The target, a DUF4328 domain-containing protein from Streptomycetaceae (possibly a single domain of it): MCGKAASPGGLARWTCGMLACFALVTVATEVAGWHRYQVLLALALKRSDEGEALVRADMWFGNLTGWWQATFLATMLLFILWLDSMRSLADTVWPQGQRRHRAWVLFGWLVPLGQLFIPKMFINDLWAAAQPAMRRRRGNPLLTIWWLTVLAAGAWATDGYSALKQAATAGEARQALRHVMLSDGLRIGAAALTIAVVWRLSGLLHHAKDSEASADAHSS

The starting minibinder, 64 residues long: SKRKHDSIKANNDKVYETFKGFAHFAVDEYFKNHPDLSDDHKEGPRAFAEMLIAEYQYLLAQLL

Computed backbone of the complex, before any changes:
């Protein structure tokens, strides 16, 4: 790039911004689910008619889950594009250390059992490329904690919003809310860790690329 | 129930068009950051974005 102190890149900023947005929409969706639970409880305690309040709560929750899915997919798209951008930088700095073909960056997330290991392997390779040549390591506690949190969030994510939407009684809604609260906490934690990974790795790889560009200019 | 269904469907259409527009923007932003990409590599990000757009349309139908 042409600047001496180049920013981490527009892709990194968009990715982190969308991760923050995803976390906020996750909180908003949980608040809407809690509101629906309170409406169900009020109906159970006072009257058993289906009031206008329940219809509105259902519409709000349904609308927010649609936006939740959109922000999740947008985050996934930006992160994967950012990851491919980082692979491009790593290929200029340390191509020998990149163990998988570049196409796996985009499509490795779609291979069933592989999606548990290949993204972490890829990130470790990028991290090693960002280190000085004498101290290259394919791992970091941040990356391990990050990946375990992402896997935990995914494993805990099944059925929560569907169960909450389908809950007909206050008891069913309360049990679904406990499940959703744990999974949403993991999702928000994963989002925060992903932001940290994106900022750290973007800065380190851009710095490593700039150092290689200086070396190449001197050798020509 | 019908009012709820119609409201959620209208919102899902808006969300779908918003996501589709954003997906194309994200790919364009990626290409700005990589002006020297080979033609072979340019097709990957486009294909991935189109796949997500199609998958999202399917996922929205499941919410109804």
């Amino acid at each position: 790039m042409c600047g001496k102190a180049a920013s981490p890149g527009g892709l990194a900023r968009w990715t982190c911004g969308m991760l923050a947005c995803f976390a906020l929409v996750t909180v908003a969706t949980e608040v809407a689910g809690w509101h629906r639970y309170q409406v169900l409880l009020a109906l159970a305690l006072k009257r058993s008619d289906e009031g206008e309040a329940l219809v509105r709560a259902d519409m709000w929750f349904g609308n927010l889950t649609g936006w939740w899915q959109a922000t999740f997919l947008a985050t996934m798209l930006l992160f994967i594009l950012w990851l491919d951008s980082m692979r491009s930088l790593a290929d200029t700095v340390w191509p020998q250390g990149q163990r998988r073909h570049r196409a796996w960056v985009l499509f490795g997330w779609l291979v069933p059992l592989g999606q548990l290991f290949i993204p972490k392997m890829f990130i470790n390779d990028l991290w090693a490329a960002a280190q000085p040549a004498m101290r290259r390591r394919r791992g970091n506690p941040l990356l391990t904690i990050w990946w375990l949190t992402v896997l935990a969030a995914g494993a805990w994510a099944t059925d929560g919003y569907s169960a909450l939407k389908q809950a007909a009684t206050a008891g069913e809604a309360r049990q679904a809310l406990r499940h959703v609260m744990l999974s949403d906490g993991l999702r928000i934690g994963a989002a925060a860790l992903t932001i940290a990974v994106v900022w750290r790795l973007s800065g380190l790889l851009h710095h490593a690329k700039d150092s290689e560009a200086s070396a190449d200019a001197h050798s020509s | 129930s019908k009012r709820k269904h119609d409201s959620i469907k209208a919102n899902n259409d808006k969300v779908y068009e918003t996501f589709k527009g954003f997906a194309h923007f994200a790919v364009d932003e990626y290409f700005k950051n990589h002006p020297d990409l080979s033609d072979d590599h340019k097709e990957g990000p486009r294909a991935f974005a189109e796949m997500l757009i199609a998958e999202y349309q399917y996922l929205l139908a499941q919410l109804l």

The site is a largely helical surface of the target, running from charged Glu52 and Asp58, past Trp67 and a nonpolar stretch around Leu73, Leu77 and Leu81, to Asp84, Ser85 and nearby Leu106. The binder lays two helices against it. All structures and outcomes here are computed rather than measured, with binding judged from how each modelled interface scores. Each swap is made in the working design, the best so far, which at first is the starting sequence.

## R3E

What happens when binder Arg3, which forms a salt bridge from helix 1 to target Glu52, has its charge reversed? Computed binding stays about level, and the swap is not kept. Glu3 loses the bridge and only grazes target Met59, suggesting that this ion pair contributes little.

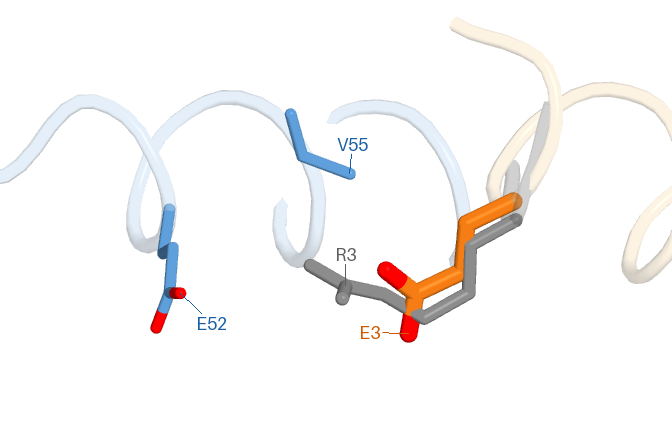
R3E, with the old side chain in gray, the new one in orange, and target Glu52 and Val55 in blue. Dashes in these pictures mark polar contacts in a single prediction; the description keeps to bonds found in a majority of the models.

## L63W

Late in helix 2, binder Leu63 makes a backbone hydrogen bond to target Lys165. How does tryptophan fare there? It scores alongside the working design, which stands. Trp63 keeps that bond, adds one to target Thr65, and rests against Thr65, Tyr161, Ser162 and Lys165. Binder Phe48 meanwhile loses target Phe107, but the contacts do not clearly explain the lack of gain.

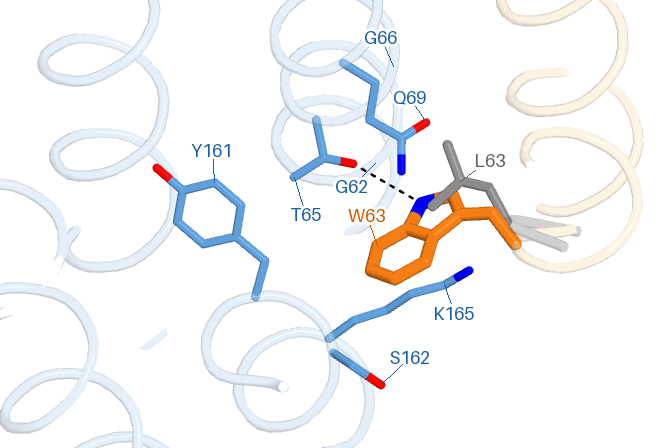
L63W among target Thr65, Tyr161, Ser162 and Lys165.

## R3I

What if nonpolar isoleucine replaces binder Arg3, the partner of target Glu52? Predicted binding hardly moves, so arginine stays. Ile3 finds no lasting contact with the target, another sign that the salt bridge is dispensable.

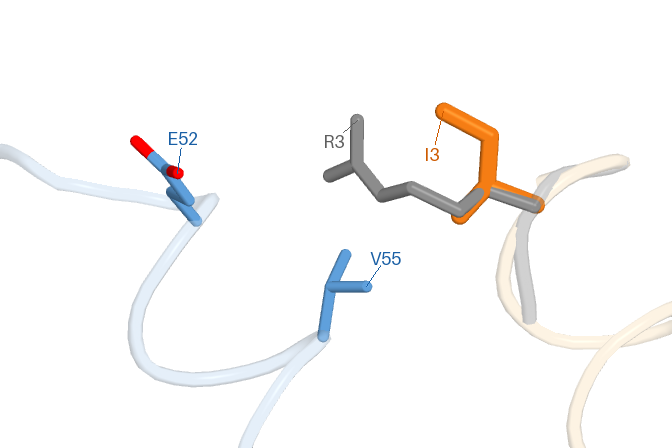
R3I near target Glu52 and Val55.

## L52I

Binder Leu52, in the middle of helix 2, lies against target Leu77. Does its isomer isoleucine behave differently? The two designs score about alike, and leucine is retained. Ile52 has no consistent target partner. Elsewhere, binder Ile8 gains target Gly62 and binder Met51 gains target Phe107, while binder Phe22 loses target Trp14 and binder Tyr56 loses its hydrogen bond to target Gly66. These shifts may cancel out.

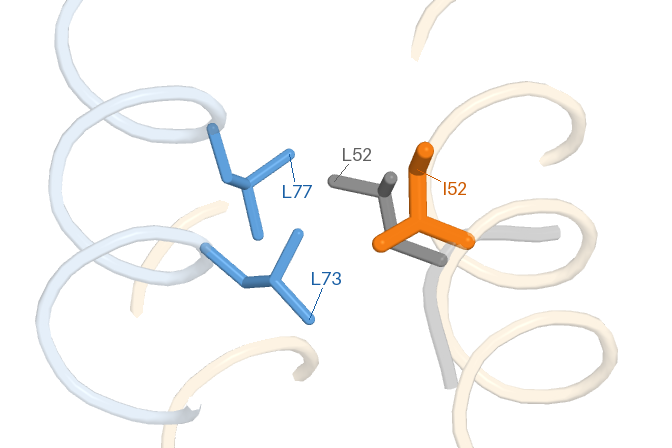
L52I beside target Leu73 and Leu77.

## L52R

And if arginine takes the place of binder Leu52 against target Leu77? Computed binding goes down sharply, and the swap is dropped. The binder can no longer be placed reliably, so its new contacts are unknown. The likely cause is the cost of burying a long, charged side chain against a nonpolar surface, a problem isoleucine does not pose.

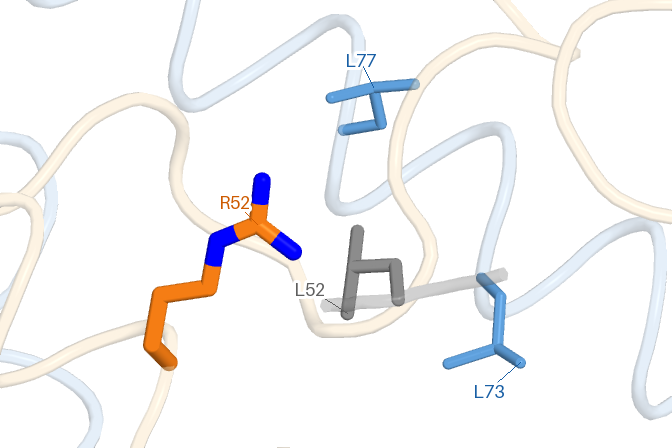
L52R laid onto the earlier design's pose, with target Leu73 and Leu77.

## N33H

Binder Asn33, at the end of helix 1, just brushes target Leu11. What does a histidine ring do here? It is predicted to leave binding much as it is, and is not adopted. His33 only skims target Gly10 and Leu11, probably too lightly to matter.

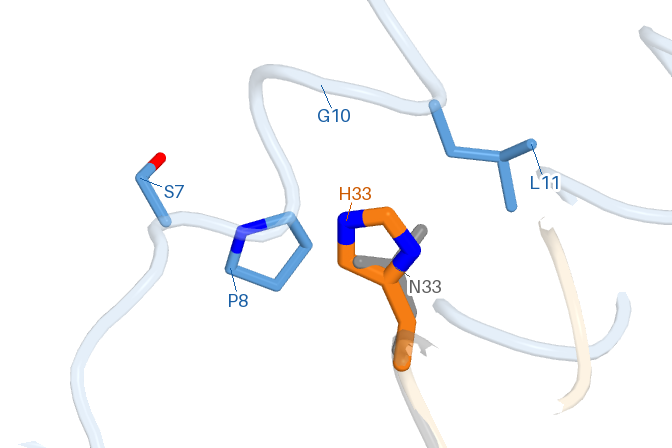
N33H near target Gly10 and Leu11.

## L63T

How does small, polar threonine compare with binder Leu63, whose backbone bonds to target Lys165? Computed binding holds steady, and leucine stays. Thr63 lacks the bond and scarcely reaches target Gln69, while binder Phe48 and Met51 lose target Phe107 and Leu110, respectively. None of these contacts seems essential.

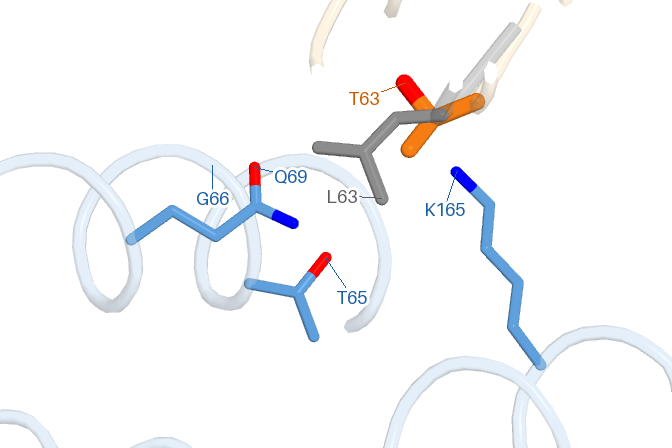
L63T with target Thr65, Gln69 and Lys165.

## V15F

Binder Val15, in helix 1, sits against target Trp67. What comes of enlarging it to phenylalanine? The result scores level with the working design and is set aside. Phe15 covers target Asn63, Gly66 and Trp67, but binder Asn11 loses its hydrogen bonds to target Trp67 and the Asn63 backbone. The ring may simply trade polar contacts for nonpolar ones.

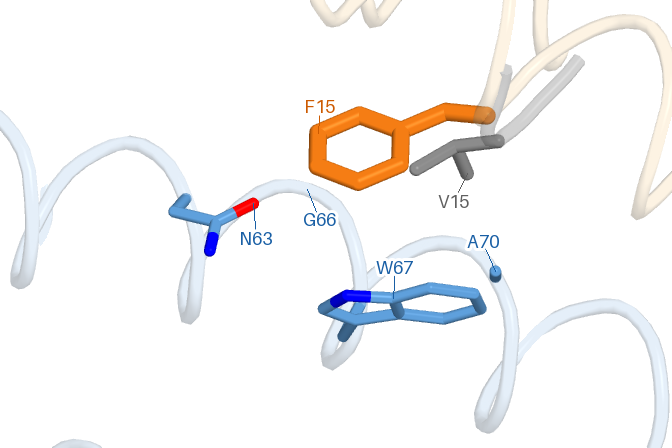
V15F beside target Asn63, Gly66 and Trp67.

## L63F

What about phenylalanine for binder Leu63, at the backbone bond to target Lys165? Predicted binding is essentially unchanged, and the working design stands. Phe63 preserves the bond and leans on target Gln69. As with tryptophan, extra aromatic surface at this edge appears to add little.

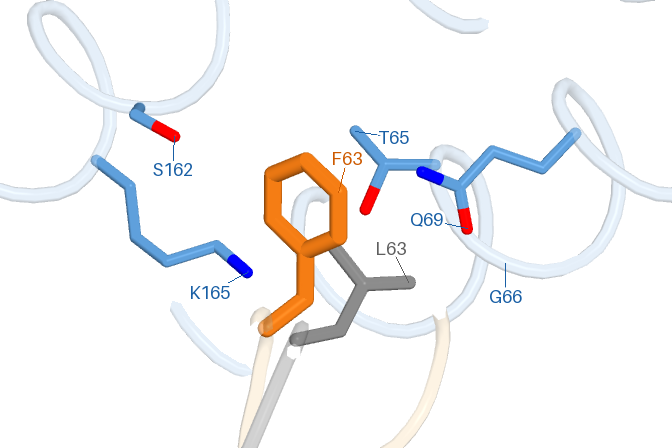
L63F with target Gln69, Ser162 and Lys165.

## L63K

Does it matter if binder Leu63, bonded through its backbone to target Lys165, becomes a positively charged lysine? The design scores about the same and is not carried forward. Lys63 hydrogen-bonds to target Gln69 instead, and binder Ala26 and Phe48 lose target Leu77 and Phe107, respectively. The position is probably exposed enough to accept very different side chains.

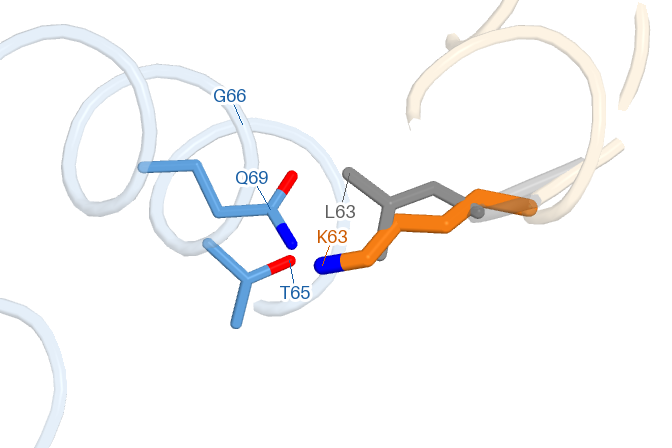
L63K near target Thr65, Gly66 and Gln69.

## K14M

Binder Lys14, in helix 1, rests on target Trp67. What changes with uncharged methionine? Computed binding barely shifts, so lysine remains. Met14 meets the same ring, suggesting that either long, flexible side chain can supply this contact.

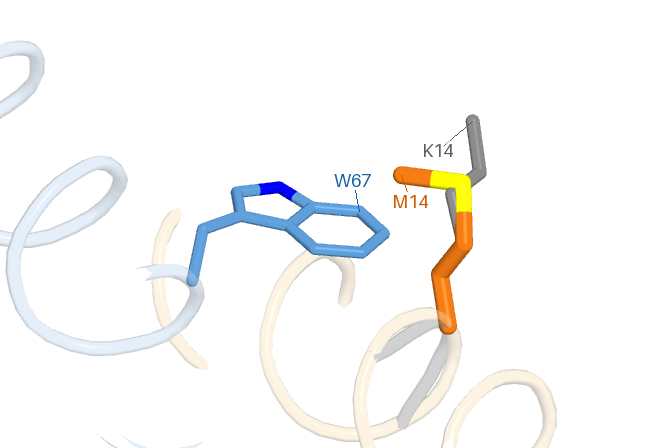
K14M beside target Trp67.

## F48L

Binder Phe48, in helix 2, touches target Leu77, Ile80, Leu106 and Phe107. How does the smaller leucine fare? It is predicted to boost binding, and F48L enters the working design. Leu48 keeps target Leu77 and Ile80 and gives up the others. The contacts alone do not explain the gain, though leucine may fit this nonpolar patch with less crowding than a rigid ring.

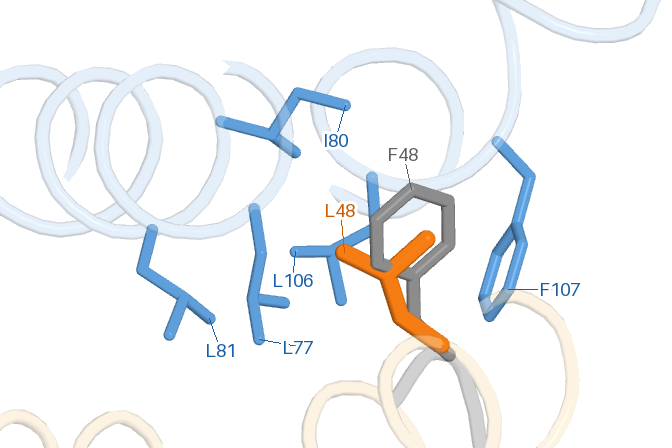
F48L among target Leu77, Ile80, Leu106 and Phe107.

## P45I

Binder Pro45, in helix 2, now lies against target Leu81 and Leu106. What does isoleucine do in its place? Computed binding goes up, and P45I joins F48L in the working design. Ile45 has the same partners, so the benefit may come from restoring the backbone NH that proline lacks, steadying the helix while staying nonpolar.

Other contacts shift too. Binder Tyr30 gains target Leu11 and a hydrogen bond to the Ser85 backbone, and binder His41 settles against target Asp84. Binder Phe25 and Ala26 lose target Trp14 and Leu77, respectively, and binder His34 loses its bond to target Ser85.

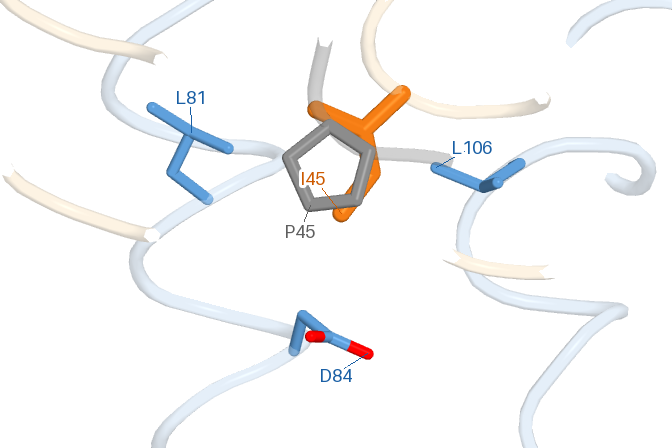
P45I with target Leu81, Asp84 and Leu106.

## L64F

The binder's terminal residue, Leu64, makes only glancing contact with target Lys165. Does phenylalanine change anything? This design scores on a par with the working one and is not kept. Phe64 has no stable partner, and hydrogen bonds disappear between binder Asn11 and target Asn63, and between binder Leu63 and target Lys165. The chain end is probably too loose to hold a ring in place.

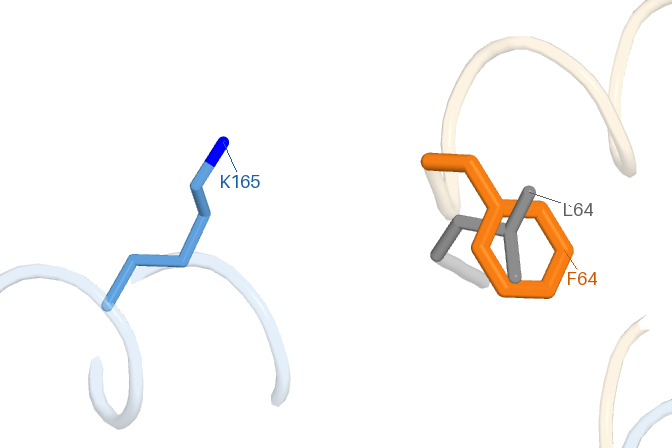
L64F near target Lys165.

## H41L

Early in helix 2, binder His41 hydrogen-bonds to target Asp84 and lies against it, Arg102 and Leu106. What if it becomes leucine? Predicted binding stays about even, and histidine is retained. Leu41 keeps target Arg102 and Leu106 but not Asp84, and binder Ile45 loses target Leu81. Filling this space may matter more than making the hydrogen bond.

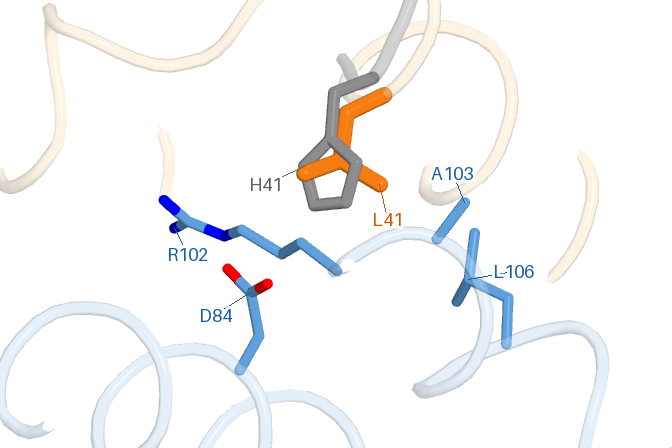
H41L among target Asp84, Arg102 and Leu106.

## Y56L

Binder Tyr56, in helix 2, hydrogen-bonds to the backbone of target Gly66 and covers target Gln69, Ala70 and Leu73. How does leucine compare? It scores above the working design, so Y56L is carried forward with F48L and P45I.

Leu56 covers the same side chains without the hydrogen bond, and binder Val15 and Leu60 now reach target Gly66. The smaller residue may let both helices settle closer. That apparently outweighs the changes at target Lys165, which loses its bond to binder Leu63 and now sits near the like charge of binder Lys4.

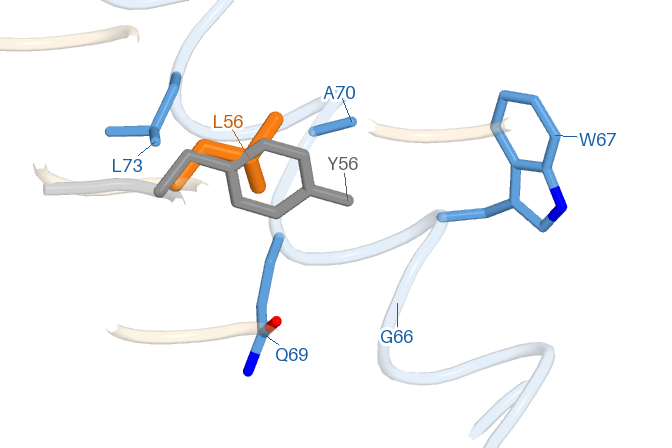
Y56L with target Gly66, Gln69, Ala70 and Leu73.

## Y30N

Binder Tyr30, in helix 1, spans target Leu11, Leu81, Asp84 and Ser85, hydrogen-bonding to Asp84 and the Ser85 backbone. What follows from shrinking it to asparagine? Computed binding is little changed, and tyrosine stays. Asn30 retains only target Leu81, but binder His34 now touches and hydrogen-bonds to target Ser85, which may compensate.

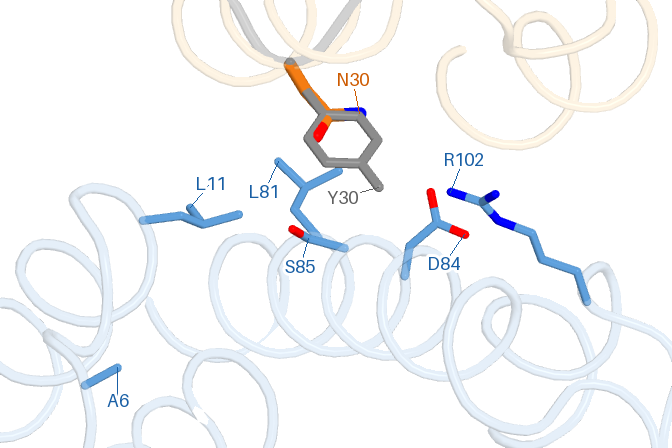
Y30N among target Leu11, Leu81, Asp84 and Ser85.

## R3E in a new background

With helix 2 altered, what does glutamate do in place of binder Arg3, still paired with target Glu52? The design again scores about level, and arginine remains. Glu3 sits close to the like-charged target Glu52 but also rests against target Met59. Water probably screens charges at this end of the site.

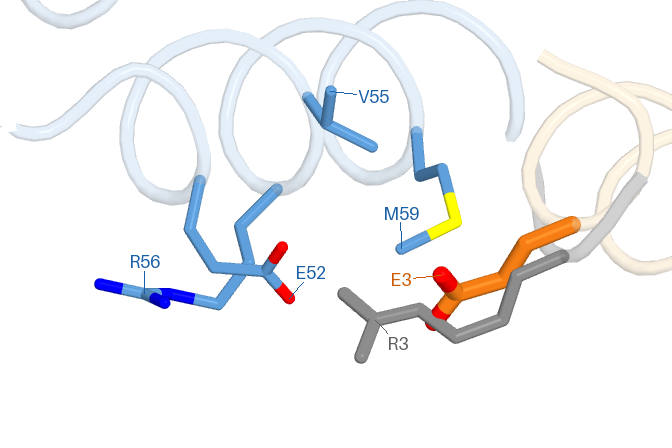
R3E near target Glu52, Arg56 and Met59.

## What does this target want from a binder?

The best design overall, F48L+P45I+Y56L, scores far above the start and has a confidently predicted interface: SKRKHDSIKANNDKVYETFKGFAHFAVDEYFKNHPDLSDDHKEGIRALAEMLIAELQYLLAQLL

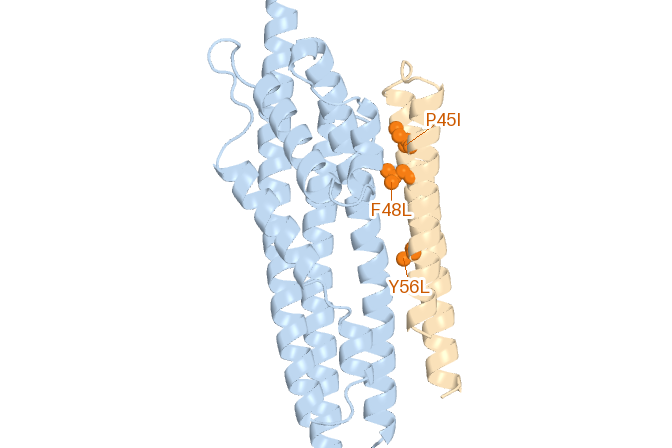
The whole final complex, with the target in pale blue, the binder in pale orange, and side chains that differ from the start as orange spheres.

The predictions favor medium-sized aliphatic side chains along binder helix 2: Ile45 against target Leu81 and Leu106, Leu48 against target Ile80, Leu52 against target Leu77, and Leu56 against target Gln69, Ala70 and Leu73. They favor these over proline at 45 and the original aromatic rings at 48 and 56, even at the cost of some contacts. Position 52 accepts isoleucine, but arginine there is the clearest thing to avoid.

On helix 1, binder Phe19 and Phe22 cover the nonpolar surface around target Ala74, and binder Asn11, Val15 and Thr18 surround target Trp67. Of these, only Val15 is varied, so the others' roles rest on the modelled structure alone. Binder positions 3, 14, 15, 30, 33, 41, 63 and 64 tolerate the swaps tried without improving. Predicted binding responds more to the fit of the nonpolar center than to extra bulk, charge or hydrogen bonds at the edges.